A phenylalanine on a helix of the DNA polymerase III epsilon subunit was the landmark of this binding site, an aromatic ring around which several side chains of the starting design gathered. The target, from Pseudomonadota, is the proofreading subunit of the bacterial replicative polymerase. The binder was an 86-residue minibinder.

Target sequence: MADRIAVIDFETTGMSPAQGARPTEIGVAMIEGGRIVARYQSLMNAGAWVPPFIEQLTGISNAMVRSAPPVAQVMAEAAEFIGEAPLLAHNAAFDSKFWDAELGLLGRRRSRDFACSLLLSRRLLPEAPSHKLGNLNRWVGLPSTGQAHRALADAEMAANLTLHLQALLWERHDIRADHDYLCGLQKLSAAKVRALLRASV

Starting binder sequence: PPELTPDDRRVRAALEELAADPDLRRRAADPEGGAEAVTAAIYKATAGINQDSPASQELLKDHFRRMIPGMPEAFIDDFVDFIVLF

All structures here were predicted by computer, and all outcomes were computed from their interfaces rather than measured. Each variant was built from and compared with the best design so far, called the template. Mutations always refer to the binder.

## Phe82Leu

With Phe82Leu, the binder was predicted to hold the target more loosely than the starting design. Phe82, on the binder's fifth helix, had rested against a hydrophobic patch formed by the target's Met15, Leu57 and that landmark ring, Phe53. The leucine variant could not be placed reliably, so its contacts were unknown. Leucine is hydrophobic too, but it is smaller and lacks a flat ring, and it may have covered too little of the patch. Phe82 stayed.

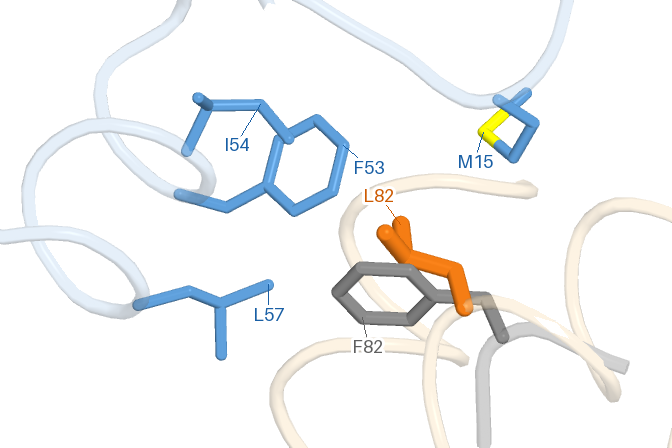
Phe82Leu beside target Met15, Phe53, Ile54 and Leu57, with the old side chain in gray, the new one in orange and target residues in blue. These views use one predicted model apiece and draw its polar contacts as dashes; the text follows the consensus of the predictions, so the two can differ.

## Phe79His

The Phe79His variant, also built from the starting design, was by far the stronger binder in the prediction. On the fifth helix, Phe79 had simply leaned on target Met15. Histidine kept that contact and added a hydrogen bond to target Gln19, something a phenyl ring has no polar atoms for. Serving both neighbors at once probably explained the gain.

Elsewhere, binder Phe75, Asp78 and Phe86 picked up packing against target Ala18, Ser16 and His149, respectively, while binder Thr39 eased away from target Phe53. This variant became the template.

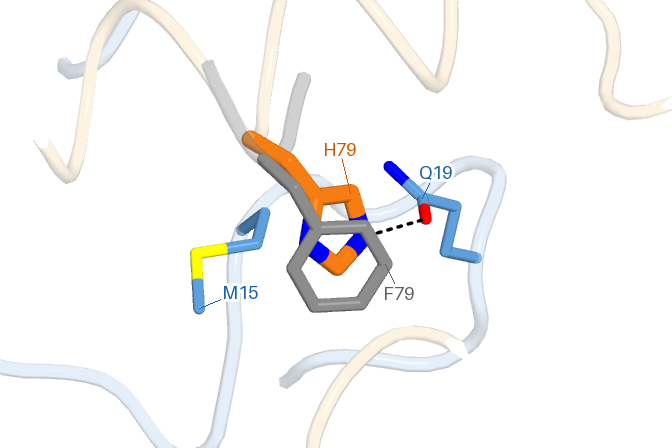
Phe79His with target Met15 and Gln19.

## Ala40Ile

The Ala40Ile variant was expected to bind less tightly than the template. Position 40 lay on the binder's third helix, and both alanine and isoleucine touched target Phe53, so the contacts alone did not explain the loss. The extra bulk found no new partner, and a side chain branched so near the backbone may have fitted awkwardly against the ring. Alanine was retained.

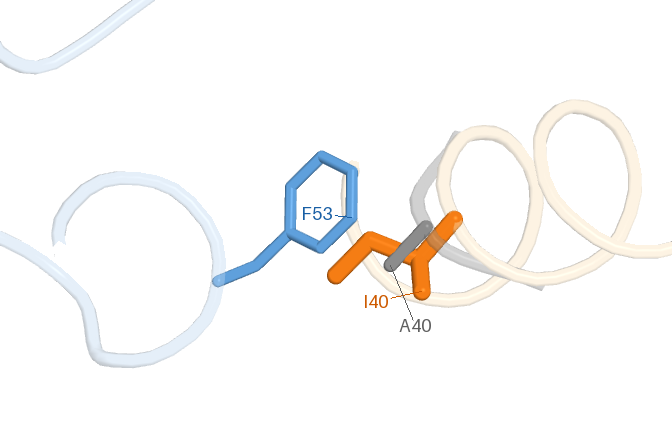
Ala40Ile next to target Phe53.

## His79Gln

For His79Gln, predicted affinity fell far below that of the template. The hydrogen bond to target Gln19 disappeared, and the new side chain only grazed target Met15. The neighboring packing against target Ala18 and Ser16 was lost as well, and binder Phe86 shifted from target Leu57 to Phe94.

Glutamine can both donate and accept hydrogen bonds, so polarity alone was apparently not enough. Its longer, more flexible side chain may have failed to hold a polar group in the right place. His79 was kept.

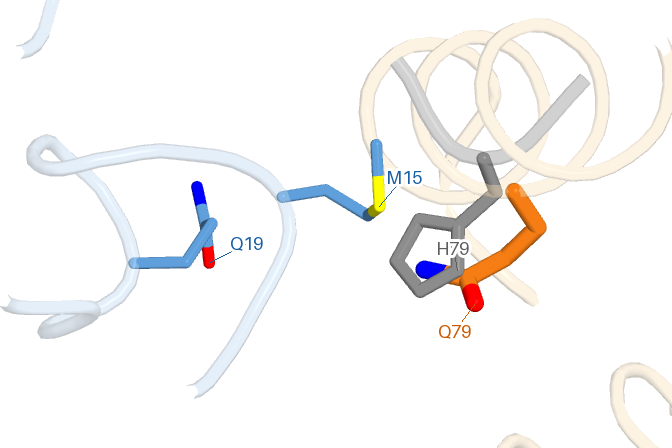
His79Gln with target Met15 and Gln19.

## Phe82Val

With Phe82Val, the modelled grip on the target was much looser. In the template, Phe82 spanned target Met15, Phe53, Ile54 and Leu57, whereas the valine variant gave no trustworthy binding geometry. Valine is shorter than leucine and less comfortable in a helix, and either property could have contributed. Both results suggested that this patch called for more than a modest aliphatic group. The template was unchanged.

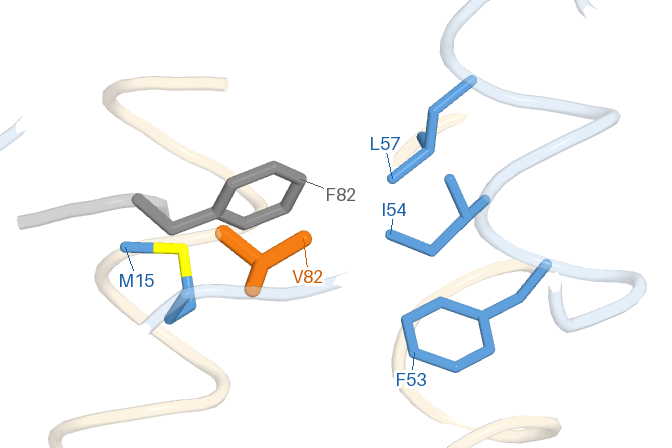
Phe82Val among target Met15, Phe53, Ile54 and Leu57.

## Glu36Met

Built on the template carrying His79, the Glu36Met variant was predicted to be the stronger binder. Glu36, on the third helix, had made no lasting contact with the target. Methionine settled against target Met15, Pro51, Phe53 and Ile54.

That nonpolar surface offers little to a charged carboxylate, while a flexible hydrophobic chain can mold itself to it. The mutation seems to have recruited an idle position into the interface, and Met36 was carried forward.

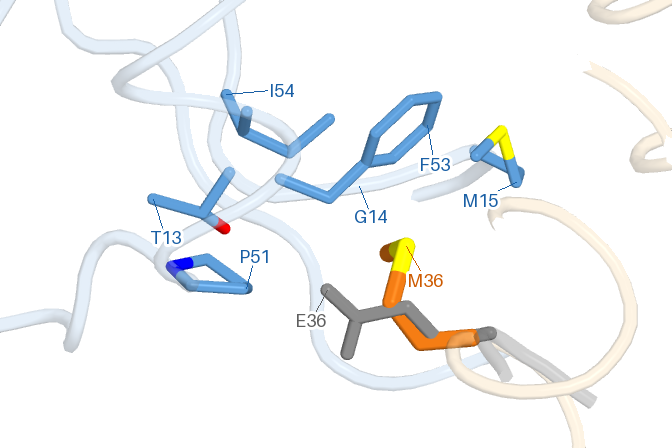
Glu36Met with target Thr13, Gly14, Met15, Pro51, Phe53 and Ile54.

## Thr39Ile/Asp52Arg/Phe86Leu

The Thr39Ile/Asp52Arg/Phe86Leu variant was expected to bind far less tightly than the template. Beforehand, Thr39 on the third helix had brushed target Met15 and Phe53, Asp52 in a loop had formed a salt bridge with target Arg122, and the terminal Phe86 had lain against target Leu57 and His149.

The prediction was too uncertain to say where the replacements sat. Putting a positive charge opposite an arginine is a plausible source of trouble, but the mutations arrived together and none could be singled out. All were dropped.

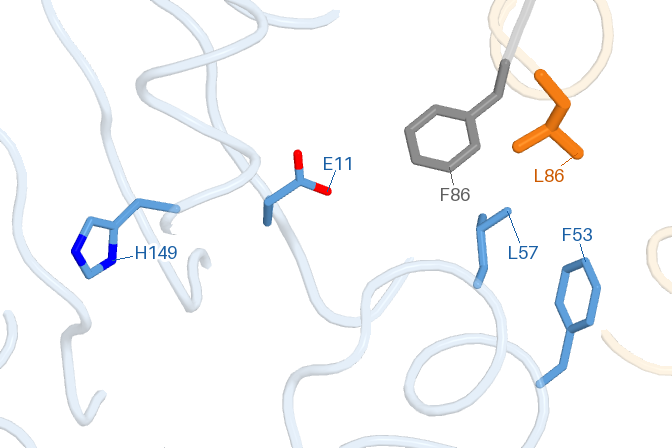
Phe86Leu with target Glu11, Phe53, Leu57 and His149.

## Val84Ile

For Val84Ile, computed affinity roughly matched the template's. Valine at this fifth-helix position made only glancing contact with target Lys132, and isoleucine did the same. An extra carbon at the fringe of the interface apparently had little to act on, and the template kept Val84.

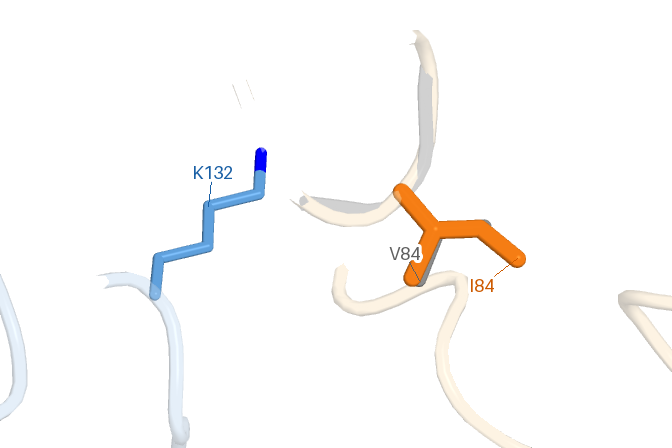
Val84Ile near target Lys132.

## Ala40Leu/Tyr43Phe/Leu85Phe

With Ala40Leu/Tyr43Phe/Leu85Phe, the binder was predicted to hold the target far more loosely. On the third helix the partners stayed the same: Leu40 met target Phe53, and Phe43, like the tyrosine before it, met target Phe53 and Leu57. On the fifth helix, Phe85 kept the leucine's contact with target Leu118 but traded target Asn91 for Arg122.

Binder Asp81 also gained a hydrogen bond to target Asn91, while binder Met36 lost touch with target Ile54. These shifts did not readily account for so large a drop. Crowding at position 40 or 85 and loss of the tyrosine hydroxyl all remained possible causes, and the set was not kept.

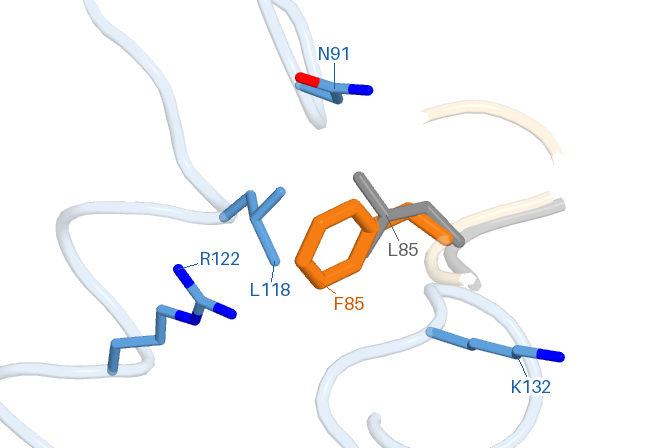
Leu85Phe with target Asn91, Leu118, Arg122 and Lys132.

## Phe75Lys

The Phe75Lys variant came out weaker than its template in the prediction. Phe75, on the fifth helix, had covered target Ala18 and Gln19, whereas lysine reached only Gln19. Binder Phe86 also moved from target Leu57 and His149 to Phe94. A flexible, charged chain was probably a poorer cover for this stretch of target helix than a flat ring. Phe75 remained.

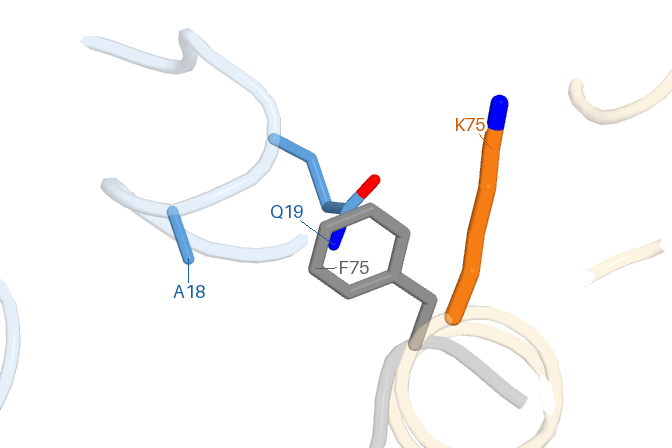
Phe75Lys beside target Ala18 and Gln19.

## Asp52Glu/Asp81Asn/Leu85Asn

The Asp52Glu/Asp81Asn/Leu85Asn variant was expected to bind more tightly than the template. In the binder's loop, Glu52 preserved the aspartate's salt bridge to target Arg122. Being a carbon longer, it also lay against target Arg122 and His131, and it hydrogen bonded to both the backbone and the side chain of that histidine.

On the fifth helix, Asp81 had lacked a steady partner, but Asn81 formed a hydrogen bond with target Asn91. Binder Asn85 maintained the leucine's packing against target Asn91 and Leu118 and added a hydrogen bond to Arg122. Meanwhile, binder Asp78 gained contact with target Met15 and lost its hydrogen bond to Gln19, and binder Phe86 left target Leu57 and His149 for Asn91 and Phe94.

The richer hydrogen bonding on this polar side of the site was the likely benefit, though each mutation's share was unknown. All three entered the template.

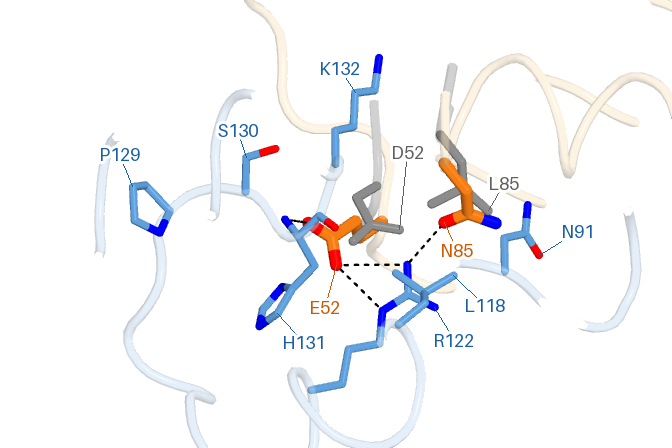
Leu85Asn and Asp52Glu with target Asn91, Leu118, Arg122 and the stretch from Pro129 to Lys132.

## Phe82Trp

For Phe82Trp, predicted affinity was about level with the new template's. Tryptophan kept the phenylalanine's contacts with target Met15, Phe53 and Leu57 and extended to target Phe94. The patch evidently had room for a larger aromatic group, although the added reach brought no clear advantage. The template kept Phe82.

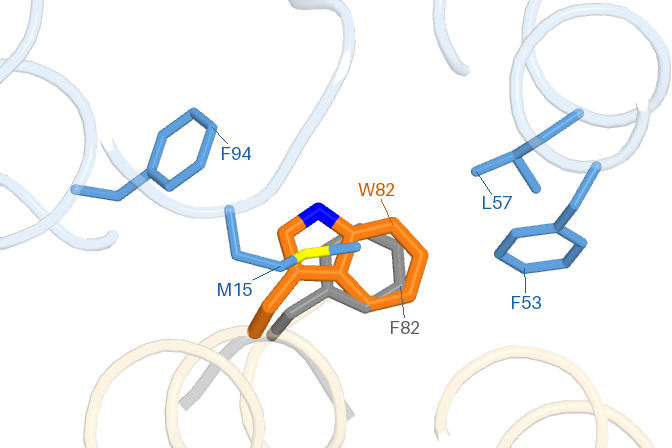
Phe82Trp among target Met15, Phe53, Leu57 and Phe94.

## Phe82Tyr

With Phe82Tyr, the binder was modelled as holding the target about as firmly as the template did. Tyrosine retained target Met15 and Leu57 but exchanged Phe53 for Phe94, and binder Lys44 also lost its contact with target Phe53. Phe82 again stayed. Across the variants at this position, a large aromatic side chain seemed to matter more than the particular ring or its exact partners.

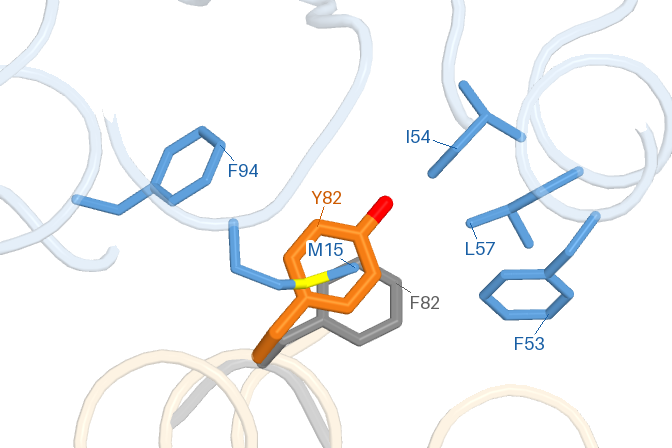
Phe82Tyr with target Met15, Phe53, Ile54, Leu57 and Phe94.

## His79Asp

Built from the same template, the His79Asp variant was predicted to be neither clearly stronger nor weaker. Like histidine, aspartate touched target Met15 and hydrogen bonded to target Gln19. Nearby, binder Thr39 gained packing against Met15 as binder Asp78 lost it.

Histidine and aspartate differ in shape and charge, yet both carry polar atoms close to the backbone. That may be why they made a bond that phenylalanine and glutamine did not. His79 stayed in the template.

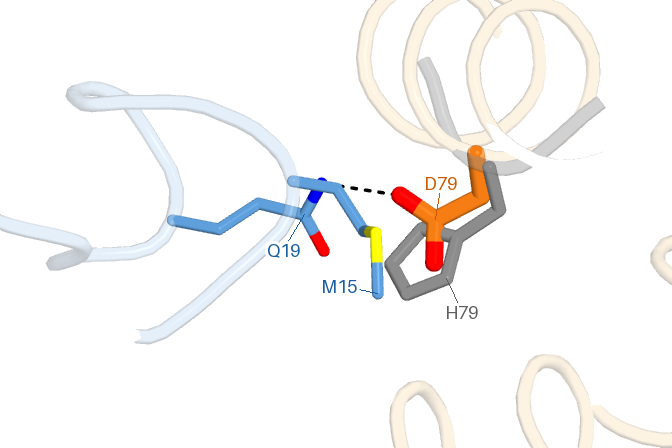
His79Asp with target Met15 and Gln19.

## Asp78Ser

The Asp78Ser variant was expected to bind about as well as the template. Asp78, on the fifth helix, had looked important: it touched target Met15 and Ser16, hydrogen bonded to Ser16 and formed a salt bridge with target Lys97. Serine kept only the Met15 contact.

The contacts did not explain why this cost so little. One possibility is that the polar interactions barely repaid the cost of stripping water from the charged groups. The mutation was not adopted.

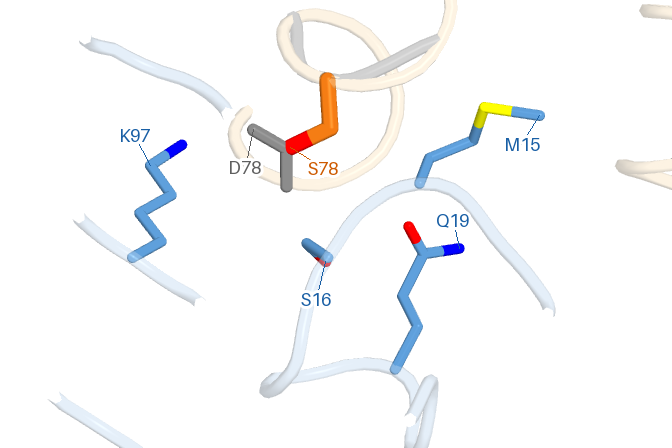
Asp78Ser with target Met15, Ser16, Gln19 and Lys97.

## Ala40Glu/Phe75His/Phe86His

For Ala40Glu/Phe75His/Phe86His, computed affinity stayed close to the template's. Glu40 touched target Phe53 as alanine had, and His75 kept target Gln19 but lost Ala18. His86 gave up the phenylalanine's packing against target Asn91 and Phe94 and merely skimmed Lys132.

New hydrogen bonds linked binder Lys44, Gln51 and Glu52 to target Gln56, Lys132 and Ser130, respectively. In exchange, binder Met36, Lys44 and Glu52 lost packing against target Pro51, Phe53 and Arg122. Gains and losses may have canceled, so no single mutation could be called neutral. The template stood.

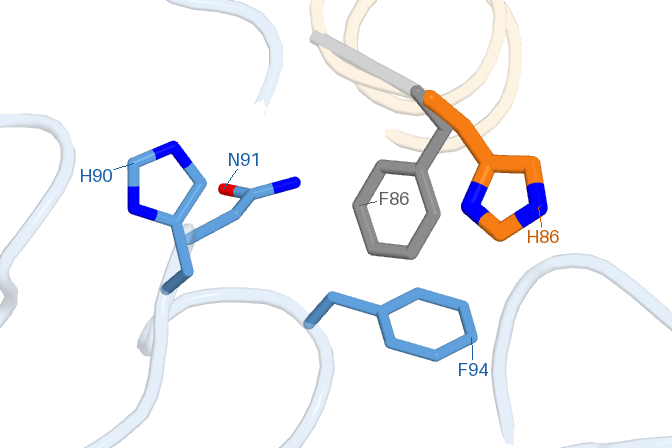
Phe86His with target His90, Asn91 and Phe94.

## What this target wants from a binder

The best design overall carried Glu36Met/Asp52Glu/Phe79His/Asp81Asn/Leu85Asn. It was predicted to bind far more tightly than the start, and its interface was modelled with confidence.

Final binder sequence: PPELTPDDRRVRAALEELAADPDLRRRAADPEGGAMAVTAAIYKATAGINQESPASQELLKDHFRRMIPGMPEAFIDDHVNFIVNF

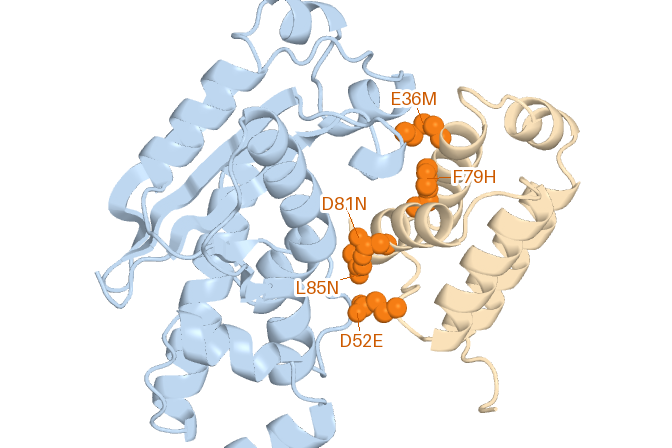
The whole final complex, with the target in pale blue, the binder in pale orange and side chains that differ from the start as orange spheres.

The predictions favored hydrophobic cover over the target's Met15, Phe53 and their neighbors. That meant an aromatic ring at binder position 82 and methionine at 36, with Tyr43 and a small Ala40 alongside. At binder position 79 they favored a compact polar side chain, histidine or aspartate, able to rest on target Met15 while bonding to Gln19. Next to it, position 75 did better with phenylalanine than with lysine.

Around target Asn91, Arg122 and His131, the predictions favored hydrogen-bonding partners, supplied as a set by binder Glu52, Asn81 and Asn85. Positions 78 and 84 tolerated the changes tried. The choices to avoid, by these predictions, were smaller aliphatic residues at 82, phenylalanine or glutamine at 79, isoleucine at 40 and lysine at 75. A positive charge facing target Arg122 was also suspect, though it was never tested alone.